User: The target is an HTH domain-containing protein from Lactobacillus, possibly just one domain of it: MLNTEQKLNKTELATALHVSQTTLWRAIKENKKKAKKYNLHRCPEHATYSTGRKYFYAREMEIWLDEISNFVPDK

The starting design is a 75-residue minibinder: MSTLEEFLAELTPEEKAEFSPEIVEFIEKVEKLPEGSPKRKDLDQLVLDLIDAHDDGDSKGYDRIAKQIRKALGQ

The two are predicted to dock like this:
């Protein structure tokens, strides 16, 4: 069962979403490009206050990945 | 197999070719560290974060992470 309040690094996020790290990396990379191109919501990545290390929450990442992935421009 | 090695194993040659020489050098050095050690685990995540910063064109984030990697490697 996912704990949507747990801070996850990208490796832990891939586990939580049931995908390989490489699949997640490709999906985020593609969605960032698409979101930038069409001015959509940015990837909801966070940074640890003291270190600047990136962390994620599984629920909002899953929502964002679906949202950008399903966006169809211009039809 | 380590977090970093699992990520790399699914990449195409074309995807690996997009890595800068510095990223390749860091990967090679990190892979020499004992698998499973706390230092190796931390460096695996730092290298993955560095690749993300590189892909995003985040030069400030890249420089910060690269300094952390060099420090951890004793450079």
């Amino acid at each position: 069962m996912l704990n949507t309040e747990q801070k996850l690094n990208k490796t832990e996020l891939a586990t939580a979403l049931h995908v390989s790290q490489t699949t997640l990396w490709r999906a985020i990379k593609e969605n960032k490009k698409k979101a930038k191109k069409y001015n959509l919501h940015r990837c909801p990545e966070h940074a640890t206050y003291s270190t600047g290390r990136k962390y994620f929450y599984a629920r909002e990442m899953e929502i964002w990945l679906d949202e950008i992935s399903n966006f169809v421009p211009d039809k | 197999m380590s977090t970093l090695e699992e990520f790399l194993a699914e990449l195409t040659p074309e995807e690996k070719a997009e890595f800068s020489p510095e990223i390749v050098e860091f990967i090679e050095k990190v892979e020499k560290l004992p698998e499973g050690s706390p230092k190796r685990k931390d460096l695996d995540q730092l290298v993955l974060d560095l690749i993300d910063a590189h892909d995003d064109g985040d030069s400030k984030g890249y420089d910060r992470i690269a300094k952390q990697i060099r420090k951890a490697l004793g450079q």

Where do they meet?

Expert: All structures and outcomes here are computed predictions, with nothing measured experimentally. The target offers a helical surface around Gln21, Thr22 and Trp25, along with the basic residues Lys10, Arg26, Lys29, Lys32 and Arg53. The binder meets these mainly through helices 1, 2 and 4.

User: With that as the working design, what do the binder mutations p.Thr3Ser and p.Thr12Tyr do?

Expert: Thr3 rests on target Thr11 and has a backbone hydrogen bond with target Gln21, while Thr12 grazes target Arg26. The candidate ranks far lower. No reliable complex emerges, so contacts cannot explain why.

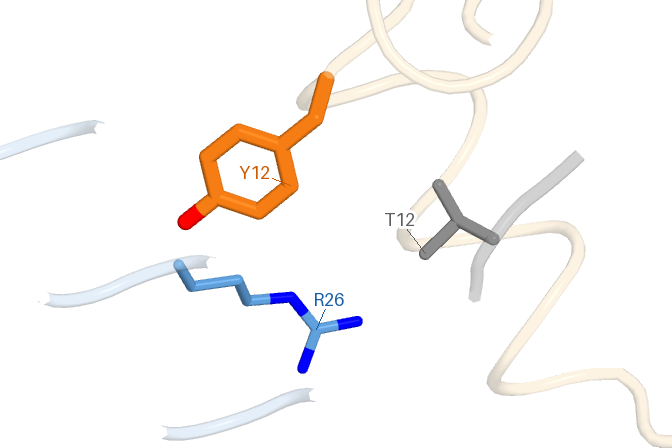
Binder p.Thr12Tyr, overlaid on the earlier pose near target Arg26, with the old side chain gray, the new orange and target residues blue. Dashes in these pictures mark polar contacts in a single prediction; some don't hold up in repeat predictions, and the text doesn't count them.

User: What about p.Phe7Leu with p.Asp52Arg?

Expert: Phe7 in helix 1 lies against target Gln21, Thr22 and Trp25, and Asp52 in helix 4 pairs with target Lys10. The change is predicted to diminish binding sharply. The pose is uncertain, but leucine offers less surface, and arginine may repel the lysine.

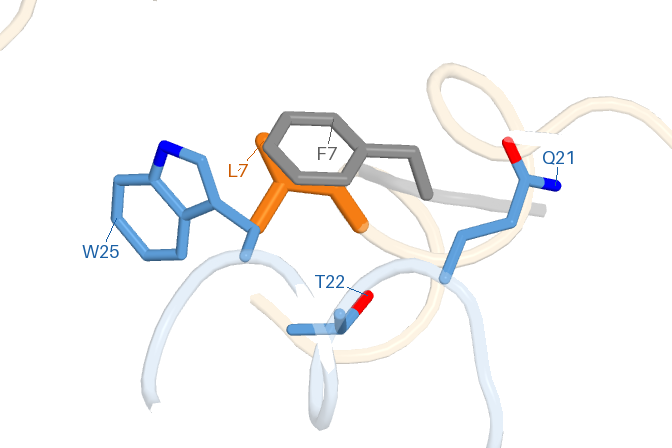
Binder p.Phe7Leu, overlaid on the earlier pose, with target Gln21, Thr22 and Trp25.

User: And p.Phe7Trp with p.Glu15Leu?

Expert: Like Phe7, Glu15 in helix 2 touches target Trp25; it also forms a salt bridge with target Arg26. This candidate is expected to be a much weaker binder. It has no dependable pose, perhaps because of the added bulk or lost charge.

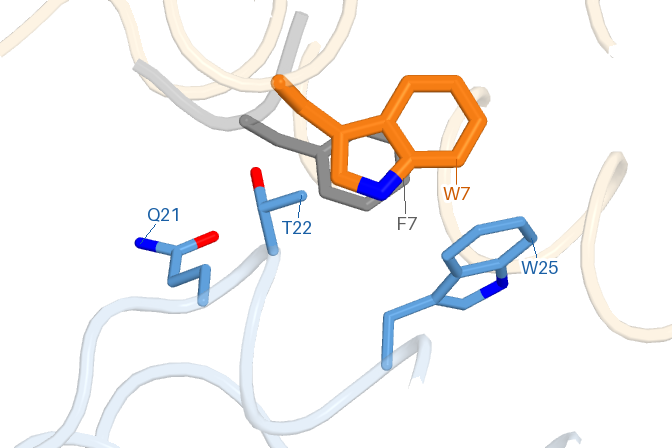
Binder p.Phe7Trp beside target Gln21, Thr22 and Trp25.

User: How do p.Thr3Arg and p.Glu15Arg fare?

Expert: They replace the threonine by target Thr11 and the glutamate by target Arg26, and are predicted to be strongly deleterious. The binder cannot be placed confidently; extra positive charge plausibly suits this basic surface poorly.

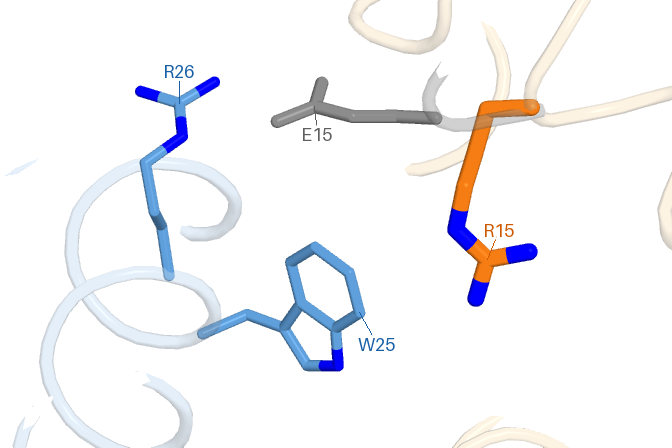
Binder p.Glu15Arg beside target Trp25 and Arg26.

User: What of p.Glu15Lys with p.Asp52Val?

Expert: These acids pair with target Arg26 and Lys10, respectively. The candidate ranks far lower. Its placement is unresolved, though neither replacement could keep those salt bridges.

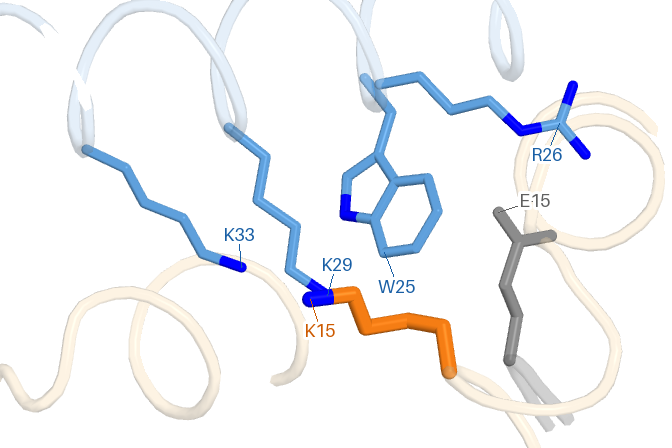
Binder p.Glu15Lys, overlaid on the earlier pose, with target Trp25, Arg26, Lys29 and Lys33.

User: And p.Glu15Asp with p.Asp52Gln?

Expert: The same partners of target Arg26 and Lys10 change, and a much weaker binder is expected. Yet Asp15 still reaches target Trp25 and Arg26, and Gln52 hydrogen-bonds to target Lys10. The contacts leave the drop unexplained.

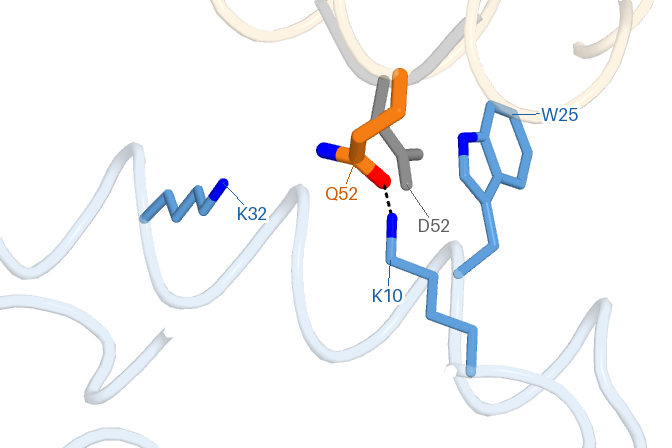
Binder p.Asp52Gln with target Lys10, Trp25 and Lys32.

User: What happens with p.Glu10Ser and p.Glu15Ile?

Expert: Glu10 in helix 1 hydrogen-bonds to target Ser20 and touches target Thr22, while Glu15 engages target Trp25 and Arg26. The pair is predicted to be highly deleterious. No trustworthy pose results; removing acids may weaken attraction to the site.

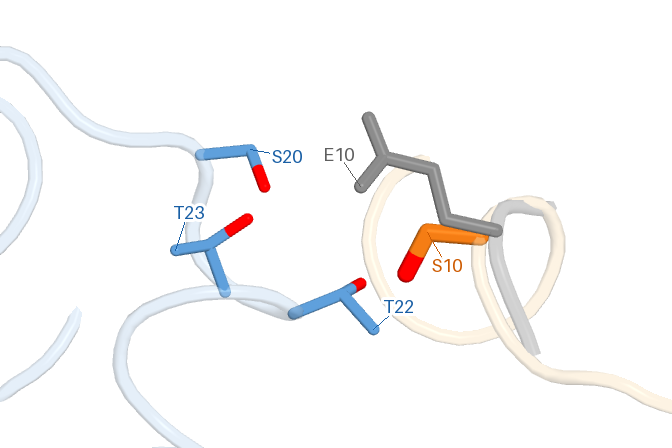
Binder p.Glu10Ser, overlaid on the earlier pose, with target Ser20, Thr22 and Thr23.

User: What about p.Asp52Ser with p.Lys60Arg?

Expert: Asp52 bridges to target Lys10, whereas Lys60 in helix 5 has no lasting target contact. The pair is predicted to boost binding, and both enter the working design. Ser52 hydrogen-bonds to target Lys10, and Arg60 remains unengaged. Binder Asp49 gains a salt bridge to that lysine and a hydrogen bond to the target's Lys54 backbone, while binder Arg64 reaches the target's Tyr49 backbone. This rearrangement may explain the gain, but neither mutation can be credited alone.

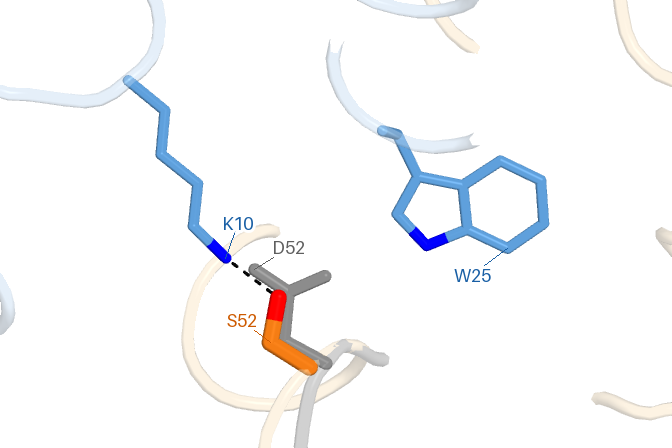
Binder p.Asp52Ser beside target Lys10 and Trp25.

User: How about p.Thr3Leu with p.Asp42Glu?

Expert: Thr3 touches target Thr11 and Gln21, and Asp42 in helix 4 pairs with target Arg53. This ranks far lower than the working design. Leu3 keeps the packing but loses the backbone hydrogen bond, Glu42 finds no steady partner, and binder Leu46 leaves target Arg53. Both patches apparently loosen.

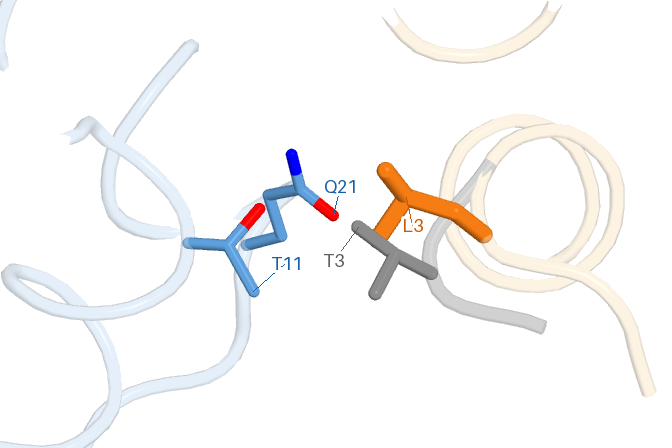
Binder p.Thr3Leu beside target Thr11 and Gln21.

User: And p.Gln45Phe with p.Arg64Met?

Expert: Gln45 in helix 4 hydrogen-bonds to the target's Thr11 and Lys10 backbone; Arg64 in helix 5 bonds to its backbone at Tyr49 and Ser50. A weaker binder is expected. Phe45 rests on target Thr11, and Met64 on target Ser50 and Thr51. The lost hydrogen bonds may outweigh contacts gained elsewhere.

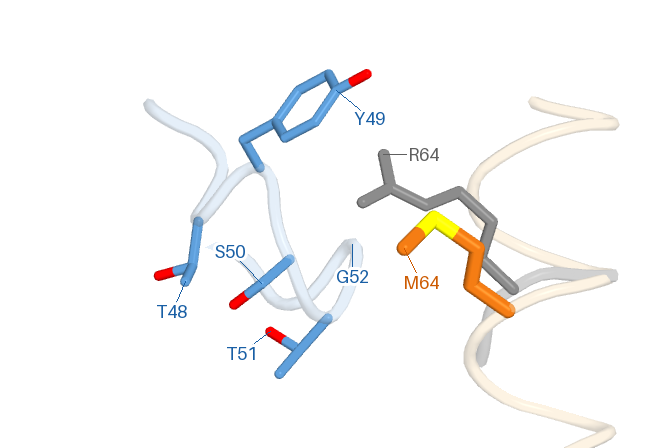
Binder p.Arg64Met beside target residues Thr48 through Gly52.

User: What do p.Asp42Pro and p.Leu46Ile do?

Expert: Both original residues hold target Arg53, by charge and packing respectively. The mutations are predicted to diminish binding greatly. Neither replacement keeps a steady target contact, and proline may also distort helix 4.

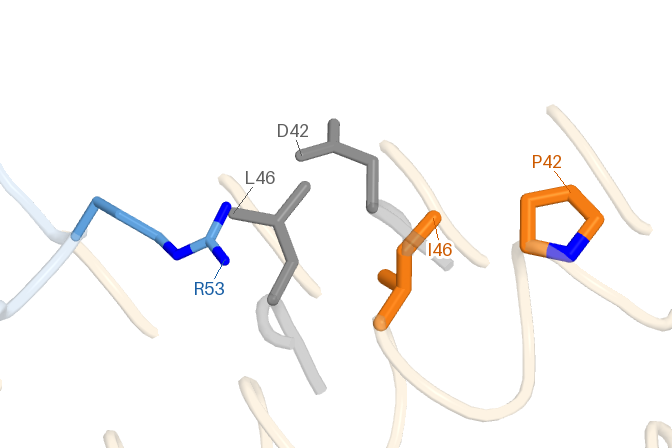
Binder p.Leu46Ile and p.Asp42Pro with target Arg53.

User: And p.Asp42Gly with p.Leu48Ile?

Expert: Asp42 pairs with target Arg53, and Leu48, further along helix 4, has a backbone hydrogen bond with target Lys10. The candidate ranks much lower. Gly42 is disengaged and Ile48 touches target Gln21 instead. The missing salt bridge or a floppier helix could be responsible.

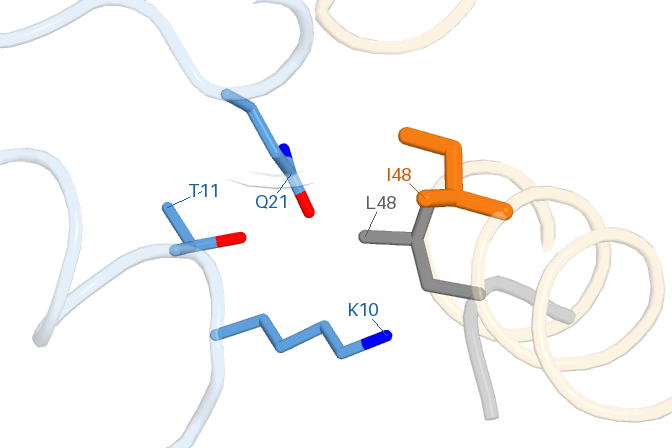
Binder p.Leu48Ile with target Lys10, Thr11 and Gln21.

User: What about p.Phe7Asp with p.Glu15Asp?

Expert: Phe7 covers target Gln21, Thr22 and Trp25, and Glu15 meets target Trp25 and Arg26. The pair is predicted to be severely deleterious. The binder shifts, with Asp7 hydrogen-bonding to target Ser20 and Asp15 retaining the glutamate's partners. Lost aromatic packing is a plausible cause, though the shorter acid may contribute.

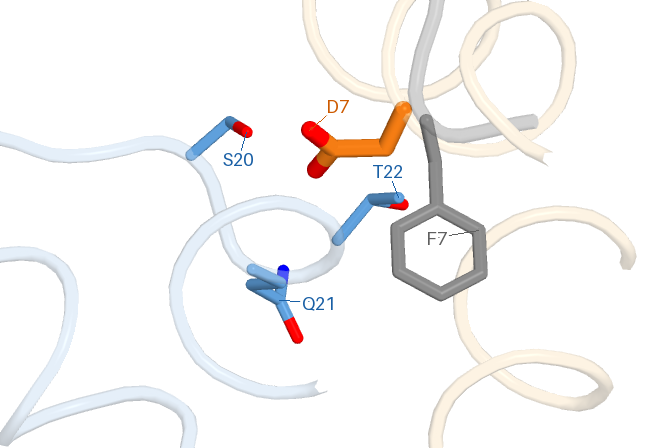
Binder p.Phe7Asp near target Ser20, Gln21 and Thr22, with the old binder overlaid on the new pose.

User: How do p.Asp49Val and p.Asp56Trp fare?

Expert: In helix 4, Asp49 engages target Lys10 and Lys54, while Asp56 pairs with target Lys32 but lies near the like-charged target Glu45. A far weaker binder is expected. No convincing pose forms; losing the salt bridges probably costs more than easing that repulsion returns.

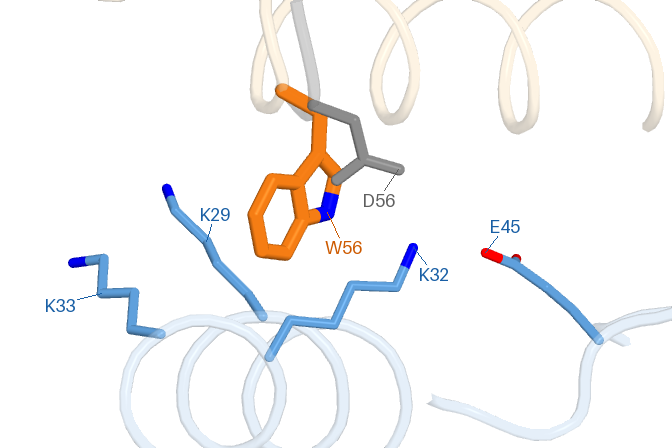
Binder p.Asp56Trp with target Lys29, Lys32, Lys33 and Glu45.

User: And p.Arg64Leu with p.Lys67Ala?

Expert: Arg64 contacts the target loop from Tyr49 to Thr51, while nearby Lys67 of the binder has no consistent target partner. This ranks higher and becomes the working design. Leu64 sits on target Thr51, binder Arg60 now packs and hydrogen-bonds with target Tyr49, and binder Ile65 moves from target Arg53 to Gly52. Helix 5 may fit the loop better. Since the methionine candidate ranks lower, side-chain shape or the accompanying mutations probably matter.

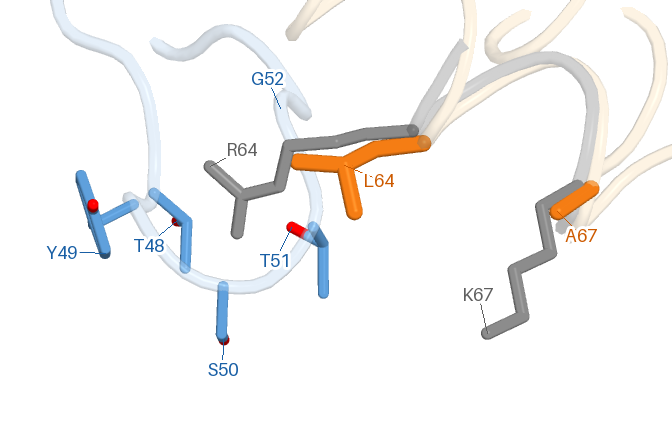
Binder p.Arg64Leu and p.Lys67Ala with target residues Thr48 through Gly52.

User: What of p.Phe7Trp with p.Ser52Met?

Expert: Phe7 lies on target Gln21, Thr22 and Trp25, and Ser52 now only brushes target Lys10, Lys32, Glu45 and Lys54. The pair is predicted to diminish binding substantially. Trp7 keeps the same partners and Met52 reaches target Glu45, Lys54 and Phe56, but binder Leu11 and Asp55 lose packing against target Thr22 and Lys29, respectively. The larger side chains may disturb the surrounding fit.

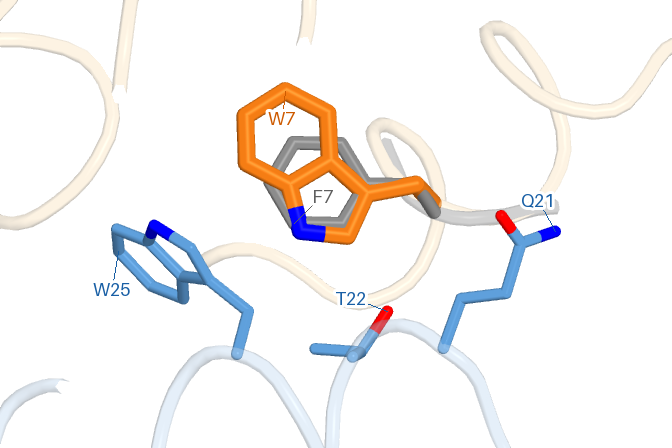
Binder p.Phe7Trp with target Gln21, Thr22 and Trp25.

User: And p.Asp42Glu with p.Asp55Thr?

Expert: Asp42 pairs with target Arg53; Asp55 in helix 4 hydrogen-bonds to target Trp25 and bridges to target Lys29. The pair is predicted to be beneficial and joins the working design. Glu42 keeps the salt bridge, and binder Asp49 switches to target Arg53 too. Thr55 gives up the charge but retains the hydrogen bond and packs against both target Trp25 and Lys29, which may compensate. Glu42 also appears in a far lower-ranked candidate, so its own contribution is unclear.

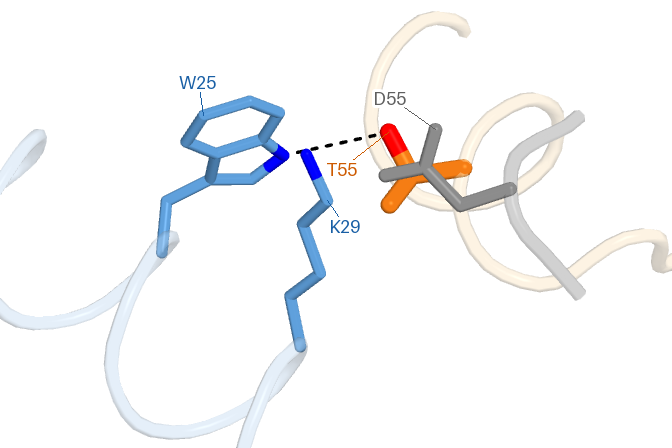
Binder p.Asp55Thr beside target Trp25 and Lys29.

User: Which design ranks highest overall?

Expert: This working design, which ranks far higher than the start. It carries p.Asp42Glu, p.Asp52Ser, p.Asp55Thr, p.Lys60Arg, p.Arg64Leu and p.Lys67Ala: MSTLEEFLAELTPEEKAEFSPEIVEFIEKVEKLPEGSPKRKELDQLVLDLISAHTDGDSRGYDLIAAQIRKALGQ

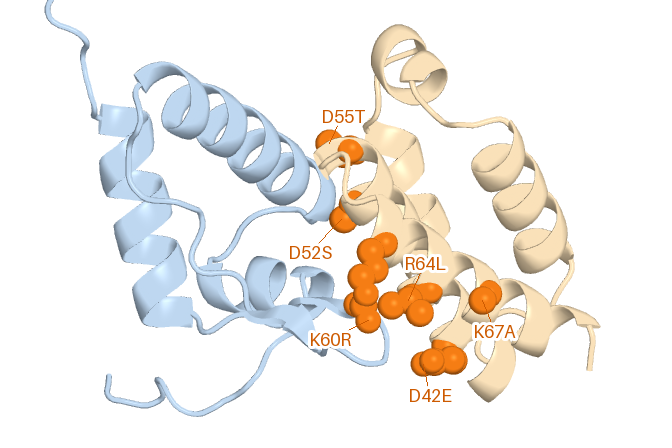
The final complex, with the target pale blue, the binder pale orange and side chains that differ from the start as orange spheres.

User: What does this target want from a binder?

Expert: Because mutations come in pairs, individual preferences are inferences. The predictions favor acids facing the target's basic residues: binder Glu15 for Arg26, Glu18 for Lys29, Asp56 for Lys32, and acids at 42 and 49 for Arg53, supported by binder Leu46. They favor keeping binder Phe7 against target Gln21, Thr22 and Trp25, along with the hydrogen-bonding binder residues Thr3, Glu10 and Gln45.

Not every acid is needed: the favored binder has a small, polar serine at 52 by target Lys10 and threonine at 55 on target Trp25. Its Arg60 and Leu64 extend the interface onto target Tyr49 and Thr51.

The predictions argue against resizing Phe7, shortening or neutralizing Glu15, positive charge at binder positions 3, 15 or 52, bulk at 52, and proline or glycine at 42.